The binder covers a patch formed by two helical stretches of its target and a neighbouring loop, where small hydrophobic side chains lie beside acidic ones. The target is a Myb/SANT-like DNA-binding domain-containing protein from oysters (Ostreidae), possibly a single domain of it, and the binder is a nanobody. Every structure and outcome here is a prediction, and none rests on a binding measurement.

Target sequence: MDAKKQRKANFSDVEVEVLVDAVGTSYKVLYGKFSPCLTNNMKTITWESVTEKVNAVSLQCTRGVVEVKKKWQDMQYAVKKKEAQRKKNLTQTGGGPSQLPMLKPWEEKVC

Starting nanobody sequence: DVQLVESGGGLVQPGGSLRLSCAASESTVILKYMAWYRQGPGEQRELVAVIAKSGLTNYADSVKGRFTISRDNAKNMVYLLMSNLRPEDTAVYYCNRLRLSPWGQGTQVTVSS

Backbone model:
């Protein structure tokens, strides 16, 4: 169980789709503003549920909760970076051809 | 209350092909995710392939390149095309909504010379 744990397979496109859907369905719990009524324990249980859903379509390895949360955070960062660069190009190039690829359907949902 | 009916199994020689079908019964069972599982003699049921409503797929390494999962959302059908079959593919094959009860009766695939 030792040395092999360092190298897990990349998330498949199906795993990414499930992750985006599960976070979207649970968004109010994960990022809601409820004061003492919305606790860290509720958010933790919900991330475990999201992780279970991702693992239901994982065929190469089992994903941990920390790994799934990090994947989501990395995806959000990548999408925000793409969007910021698109806005910069539009204002600086005066409407020339886009240098960046269009957002994929799931990337639009992350924004 | 959802019934899933697997069909298309049979006896086939090594290297042969079969196409399995999964029909959902009367309810609105166009699910985001459908999967094929198999259970060999004395083995646990294992996930073989999954398909999202979007058409995205994933496969177990043991069948990648030989099996193709597909779906027809209009007909509420899911399929598994199995090519280059091996004796180790002998199993009862089931379709399901990511391990949710109830399971169908499955369809037997036997690969033998």
């Amino acid at each position: 169980m030792d040395a092999k744990k360092q190298r897990k397979a990349n998330f498949s496109d199906v795993e990414v789709e499930v992750l985006v859907d599960a976070v979207g369905t649970s968004y109010k719990v994960l990022y809601g503003k409820f004061s003492p009524c919305l606790t860290n324990n509720m958010k933790t249980i919900t991330w475990e549920s999201v992780t279970e859903k991702v693992n239901a379509v994982s065929l190469q390895c089992t994903r941990g909760v920390v790994e799934v949360k990090k994947k989501w955070q990395d995806m959000q960062y990548a999408v925000k970076k793409k969007e910021a660069q698109r806005k910069k190009n539009l204002t600086q190039t005066g409407g020339g051809p886009s240098q960046l690829p269009m957002l994929k359907p799931w990337e639009e949902k992350v924004c | 209350d959802v019934q899933l009916v697997e069909s298309g199994g049979g006896l086939v020689q090594p290297g042969g092909s079969l196409r399995l079908s999964c029909a959902a019964s009367e309810s609105t069972v166009i699910l985001k995710y459908m999967a094929w599982y198999r259970q060999g003699p004395g083995e646990q049921r294992e996930l073989v392939a999954v398909i999202a409503k979007s058409g995205l797929t994933n496969y177990a390494d043991s069948v990648k390149g030989r099996f193709t999962i597909s779906r027809d959302n209009a007909k509420n059908m899911v399929y598994l095309l199995m090519s280059n079959l091996r004796p180790e593919d002998t199993a009862v094959y089931y379709c399901n909504r990511l391990r949710l009860s109830p399971w169908g009766q499955g369809t037997q695939v036997t690969v033998s010379s």

Residues are numbered sequentially along each chain, not by an antibody scheme. At the start, the nanobody's CDR1 reaches target Val18 and Asp21. CDR2 spans target Asp13, Val14, Glu17, Val57, Leu59 and Gln60, while CDR3 rests on Ala56 and Val57. Framework Leu47 also touches the target's Leu59. Each step mutates the current lead, initially this design.

The first step changes alanine 52 to leucine in CDR2 and leucine 98 to glycine in CDR3, and the result outperforms the starting design in silico. Ala52 only grazes target Glu17, whereas the longer leucine packs against Val14, Glu17 and Val18. Gly98 gives up most of the contact with target Ala56 and Val57, though binder Tyr33 now reaches Val57. Binder Asn58 loses its hydrogen bond to Gln60. Better hydrophobic filling at position 52 is a plausible reason for the gain, but the mutations are not separated. Both carry forward.

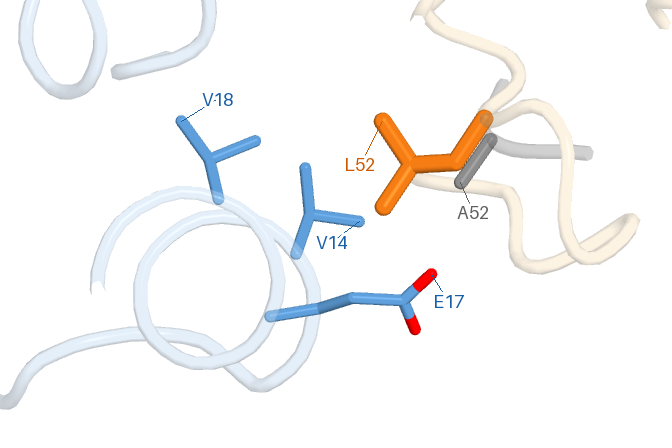
Alanine 52 to leucine beside target Val14, Glu17 and Val18, with the old side chain in gray, the new in orange and target residues in blue. Each close-up shows one of several predicted models, with close polar atoms joined by dashes; the discussion ignores those that don't recur across predictions.

Next come tyrosine 33 to serine in CDR1 and leucine 56 to phenylalanine in CDR2. This variant underperforms the current lead by a wide margin and has no reliable pose. In the lead, Tyr33 packs on target Val57, and Leu56 on Asp13 and Glu17. Either the lost ring or the added one could be responsible.

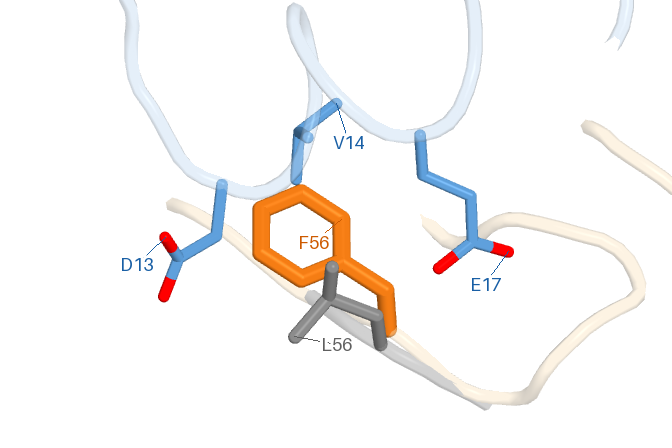
Leucine 56 to phenylalanine, overlaid on the earlier pose, near target Asp13, Val14 and Glu17.

With tyrosine 33 to leucine and leucine 52 to serine, the design performs about as well as the current lead, which stays. Leu33 keeps the contact with target Val57. Ser52 lets go of Val18 but still touches Val14, and its hydroxyl can hydrogen-bond to Glu17. Further hydrogen bonds form to target Glu17 and the Ala56 backbone, while binder Lys32 loses its salt bridge to Asp21. Polar gains may offset the losses.

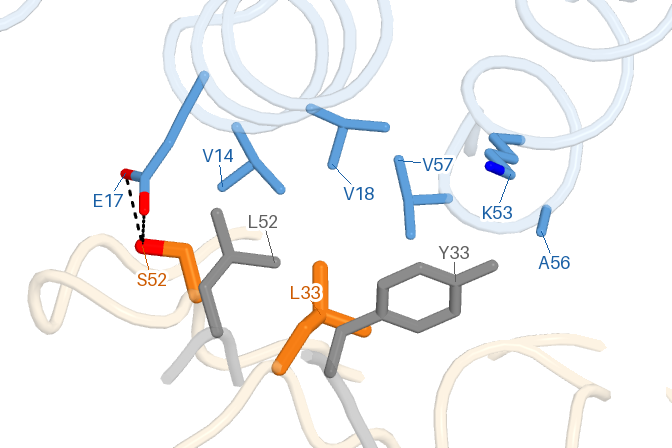
Leucine 52 to serine and tyrosine 33 to leucine, with target Val14, Glu17, Val18 and Val57.

A step within CDR2 changes leucine 52 to isoleucine, serine 54 to lysine and asparagine 58 to methionine, and it underperforms badly. The lead's Ser54 hydrogen-bonds to target Glu17, and its Asn58 packs on Val14 and Leu59. Lysine might seem a natural partner for glutamate, but no dependable pose emerges to show what any new side chain does.

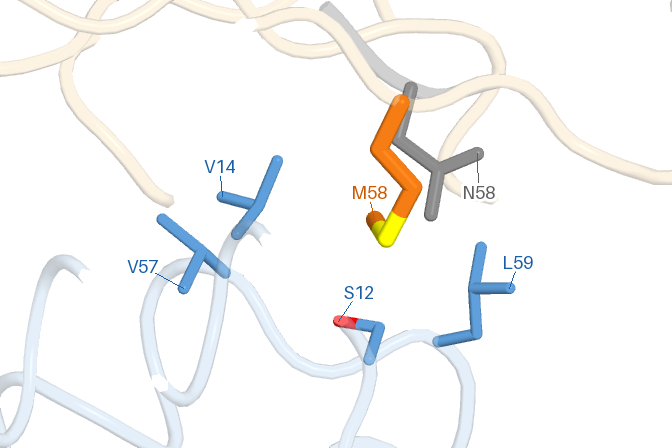
Asparagine 58 to methionine among target Ser12, Val14, Val57 and Leu59.

Serine 54 to isoleucine with asparagine 58 to aspartate leaves performance essentially unchanged. Ile54 trades the hydrogen bond to target Glu17 for packing against it, and Asp58 keeps Leu59 but not Val14. The serine's hydrogen bond thus appears replaceable. Neither mutation is kept.

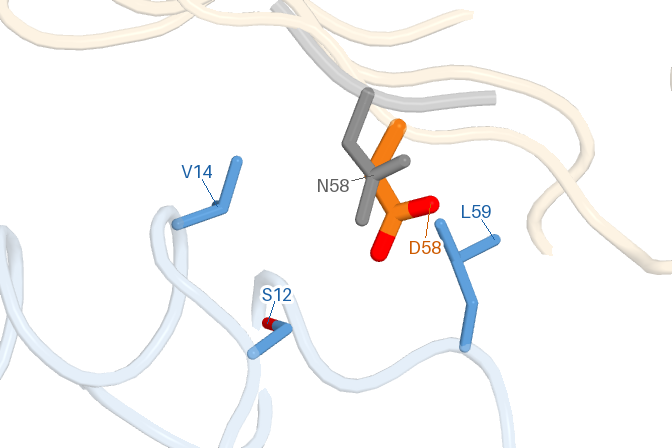
Asparagine 58 to aspartate near target Ser12, Val14 and Leu59.

Asparagine 58 to aspartate returns, now with leucine 100 to arginine in CDR3, and the pair outperforms the current lead in silico. Asp58 packs on target Val14 and Leu59, as the similarly shaped asparagine does. Leu100 has no stable contact, while Arg100 sits near the target's Lys53, a normally unfavorable meeting of positive charges. These contacts do not explain the gain. Both mutations join the lead.

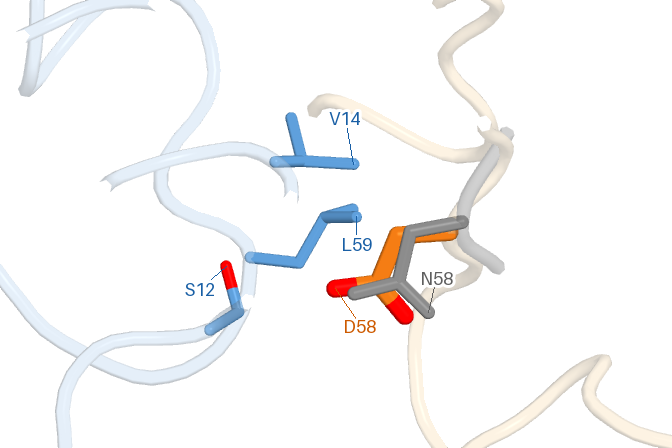
Asparagine 58 to aspartate, with target Ser12, Val14 and Leu59 alongside.

On its own, arginine 99 to tyrosine in CDR3 runs level with the current lead. Arg99 has no lasting contact, but the tyrosine packs on target Glu52 and Lys53. Binder Arg100 exchanges its like-charged neighbour for a salt bridge to Glu52, and binder Tyr33 gains Val18. An interface can look richer without performing better, and the lead stands.

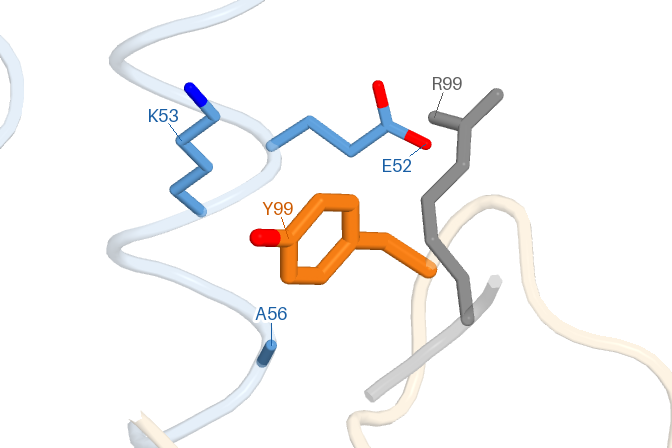
Arginine 99 to tyrosine beside target Glu52, Lys53 and Ala56.

Leucine 52 to valine, leucine 56 to isoleucine and aspartate 58 to isoleucine together underperform heavily. Val52 no longer reaches target Val18, and Ile56 keeps Asp13 but loses Val14. Ile58 retains the aspartate's packing partners, and new hydrogen bonds appear elsewhere. All three replacements branch close to the backbone, which may fit this surface poorly, though none is tested alone.

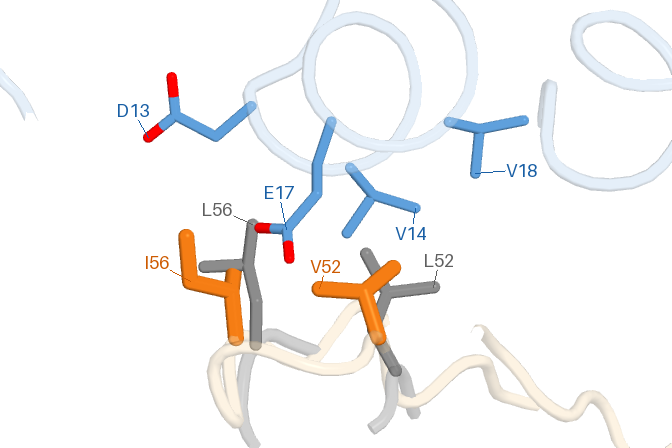
Leucine 52 to valine and leucine 56 to isoleucine, facing target Asp13, Val14, Glu17 and Val18.

The following step changes tyrosine 33 to tryptophan and, in CDR2, valine 50 to tryptophan. It underperforms by a large margin, with no trustworthy pose. Both original residues pack on target Val57, so two bulky rings may crowd the same spot.

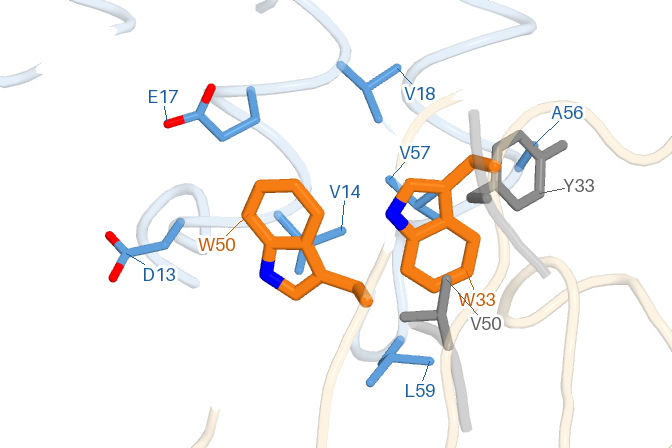
Tyrosine 33 to tryptophan and valine 50 to tryptophan, with target Val14, Val18, Val57 and Leu59.

Combining tyrosine 33 to proline with aspartate 58 to leucine also underperforms severely. The model cannot place this binder with confidence, leaving the original contacts with target Val57, Val14 and Leu59 in doubt. Proline restricts the backbone and leucine removes a charge, and either could matter.

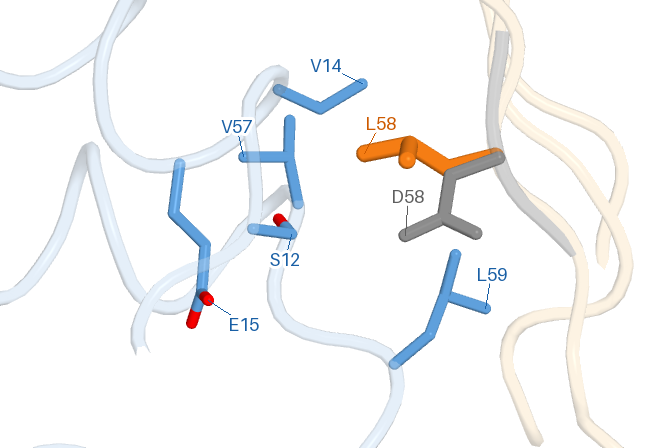
Aspartate 58 to leucine, superimposed on the earlier pose, near target Val14, Val57 and Leu59.

Tyrosine 33 to asparagine, made alone, outperforms the current lead in silico and is adopted. The tyrosine's packing on target Val57 disappears, and Asn33 only brushes Val18. The salt bridge to target Asp21 passes from binder Lys32 to binder Lys53, and binder Arg100 is no longer close to the target's Lys53. The benefit may therefore be indirect, with the smaller residue letting nearby charges settle differently.

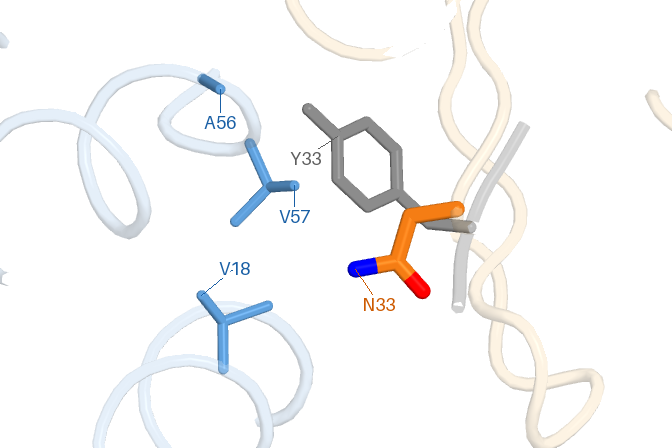
Tyrosine 33 to asparagine near target Val18, Ala56 and Val57.

In CDR2, lysine 53 to arginine, serine 54 to lysine and aspartate 58 to valine greatly underperform the new lead. Without a credible pose, it is unclear whether arginine keeps the salt bridge to target Asp21, or what becomes of the contacts with Glu17, Val14 and Leu59. Both variants carrying Lys54 fare badly, but both also change position 58.

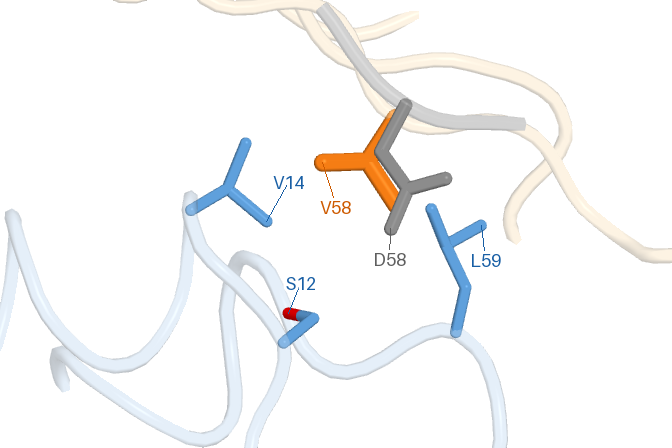
Aspartate 58 to valine, placed on the earlier pose, beside target Ser12, Val14 and Leu59.

Another step combines isoleucine 30 to valine in CDR1, lysine 53 to leucine and arginine 99 to tyrosine. The trio outperforms the current lead in silico and is carried forward. Position 30 has no steady contact before or after, and binder Leu53 gives up the salt bridge to target Asp21. Tyr99 packs on the target's Lys53, and binder Arg100 pairs with Glu52. Since Tyr99 alone made no clear difference earlier, the gain may depend on its companions or on Asn33.

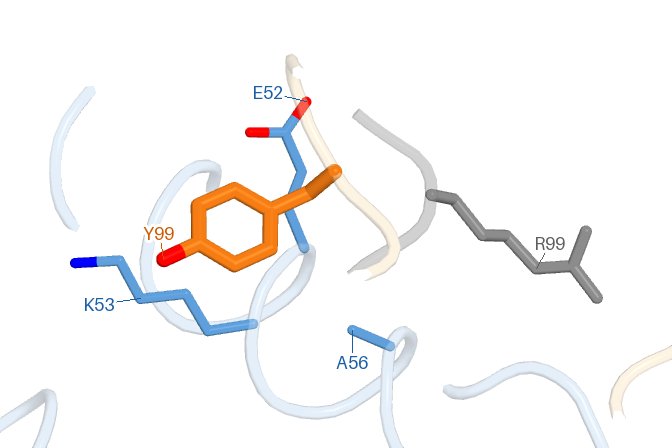
Arginine 99 to tyrosine, with the old binder laid onto the new pose, near target Glu52, Lys53 and Ala56.

Changing leucine 52 to arginine and serine 54 to valine yields a design that underperforms sharply and has no convincing pose. The lead's Leu52 lies against target Val14, Glu17 and Val18, where a long, charged side chain may be hard to bury. Valine also cannot make the serine's hydrogen bond to Glu17, although Ile54 was tolerated earlier.

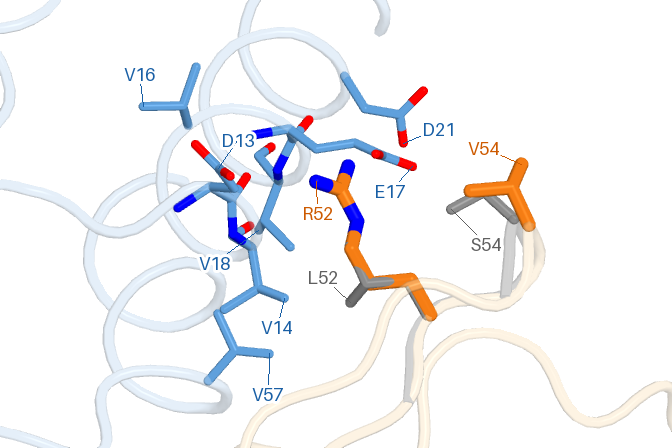
Leucine 52 to arginine and serine 54 to valine, overlaid on the earlier pose, with target Val14, Glu17 and Val18.

Aspartate 58 to glycine with glycine 98 to serine underperforms by a long way. Lacking a side chain, Gly58 hardly reaches target Val14 and Leu59, while Ser98 loses even the faint contact with Ala56. Lost packing at position 58 could contribute, as could reduced backbone freedom at 98.

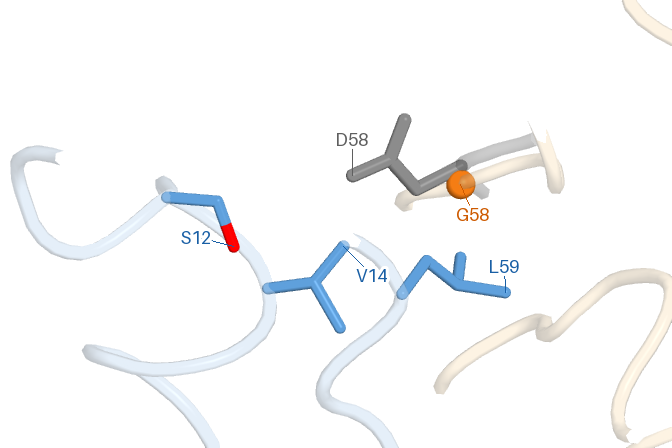
Aspartate 58 to glycine near target Ser12, Val14 and Leu59.

Serine 54 to glutamate, aspartate 58 to glutamine and tyrosine 99 to aspartate produce a variant that drastically underperforms. Its pose is uncertain, so any explanation is tentative. Glu54 would put a negative charge beside target Glu17, Gln58 lengthens the side chain at Val14 and Leu59, and Asp99 removes the ring lying on target Lys53.

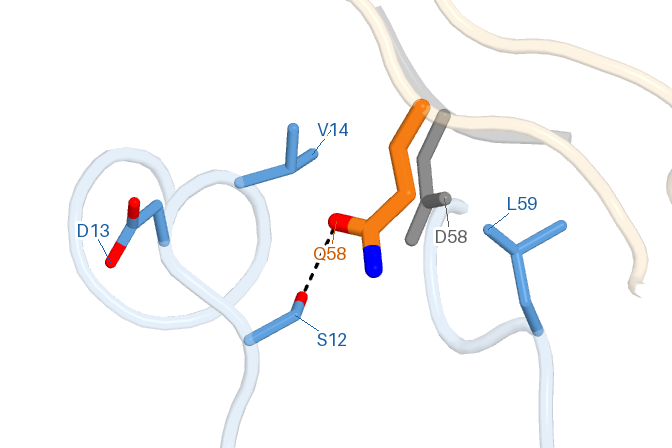
Aspartate 58 to glutamine among target Ser12, Asp13, Val14 and Leu59.

The best design overall is the lead from step thirteen, which far outperforms the start in silico and has a confidently predicted interface. It differs from the start by Val30, Asn33, Leu52, Leu53, Asp58, Gly98, Tyr99 and Arg100.

Final nanobody sequence: DVQLVESGGGLVQPGGSLRLSCAASESTVVLKNMAWYRQGPGEQRELVAVILLSGLTDYADSVKGRFTISRDNAKNMVYLLMSNLRPEDTAVYYCNRGYRSPWGQGTQVTVSS

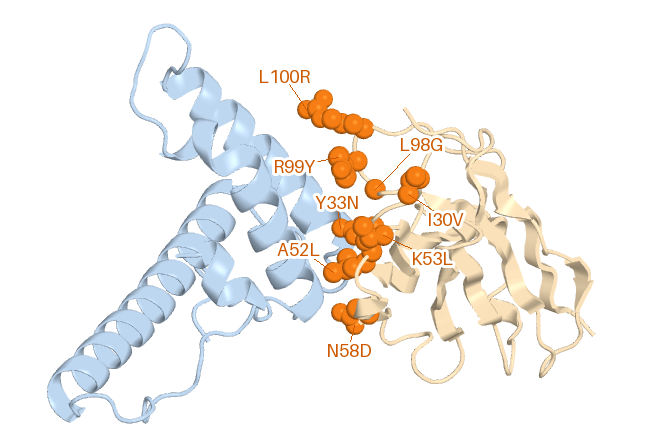
The final complex, with the target in pale blue, the binder in pale orange and side chains that differ from the start as orange spheres.

On this target, the predictions favor moderately sized aliphatic side chains over Val14, Val18, Val57 and Leu59, supplied by binder Leu47, Val50, Leu52 and Leu56. Around these, they favor a short polar residue at binder position 58, aspartate or asparagine, and serine at 54 facing target Glu17, with isoleucine tolerated there in one pairing. Asparagine at binder position 33 is the only gain traced to a single mutation. In the final setting, binder Tyr99 lies on target Lys53 and binder Arg100 pairs with Glu52, while a salt bridge to Asp21 appears dispensable.

The predictions disfavor designs with large aromatic rings at binder position 50 or 56, arginine at 52, charged residues at 54, or hydrophobic, longer or absent side chains at 58. Each of these comes from a step with several mutations, so they are cautions rather than rules for individual residues.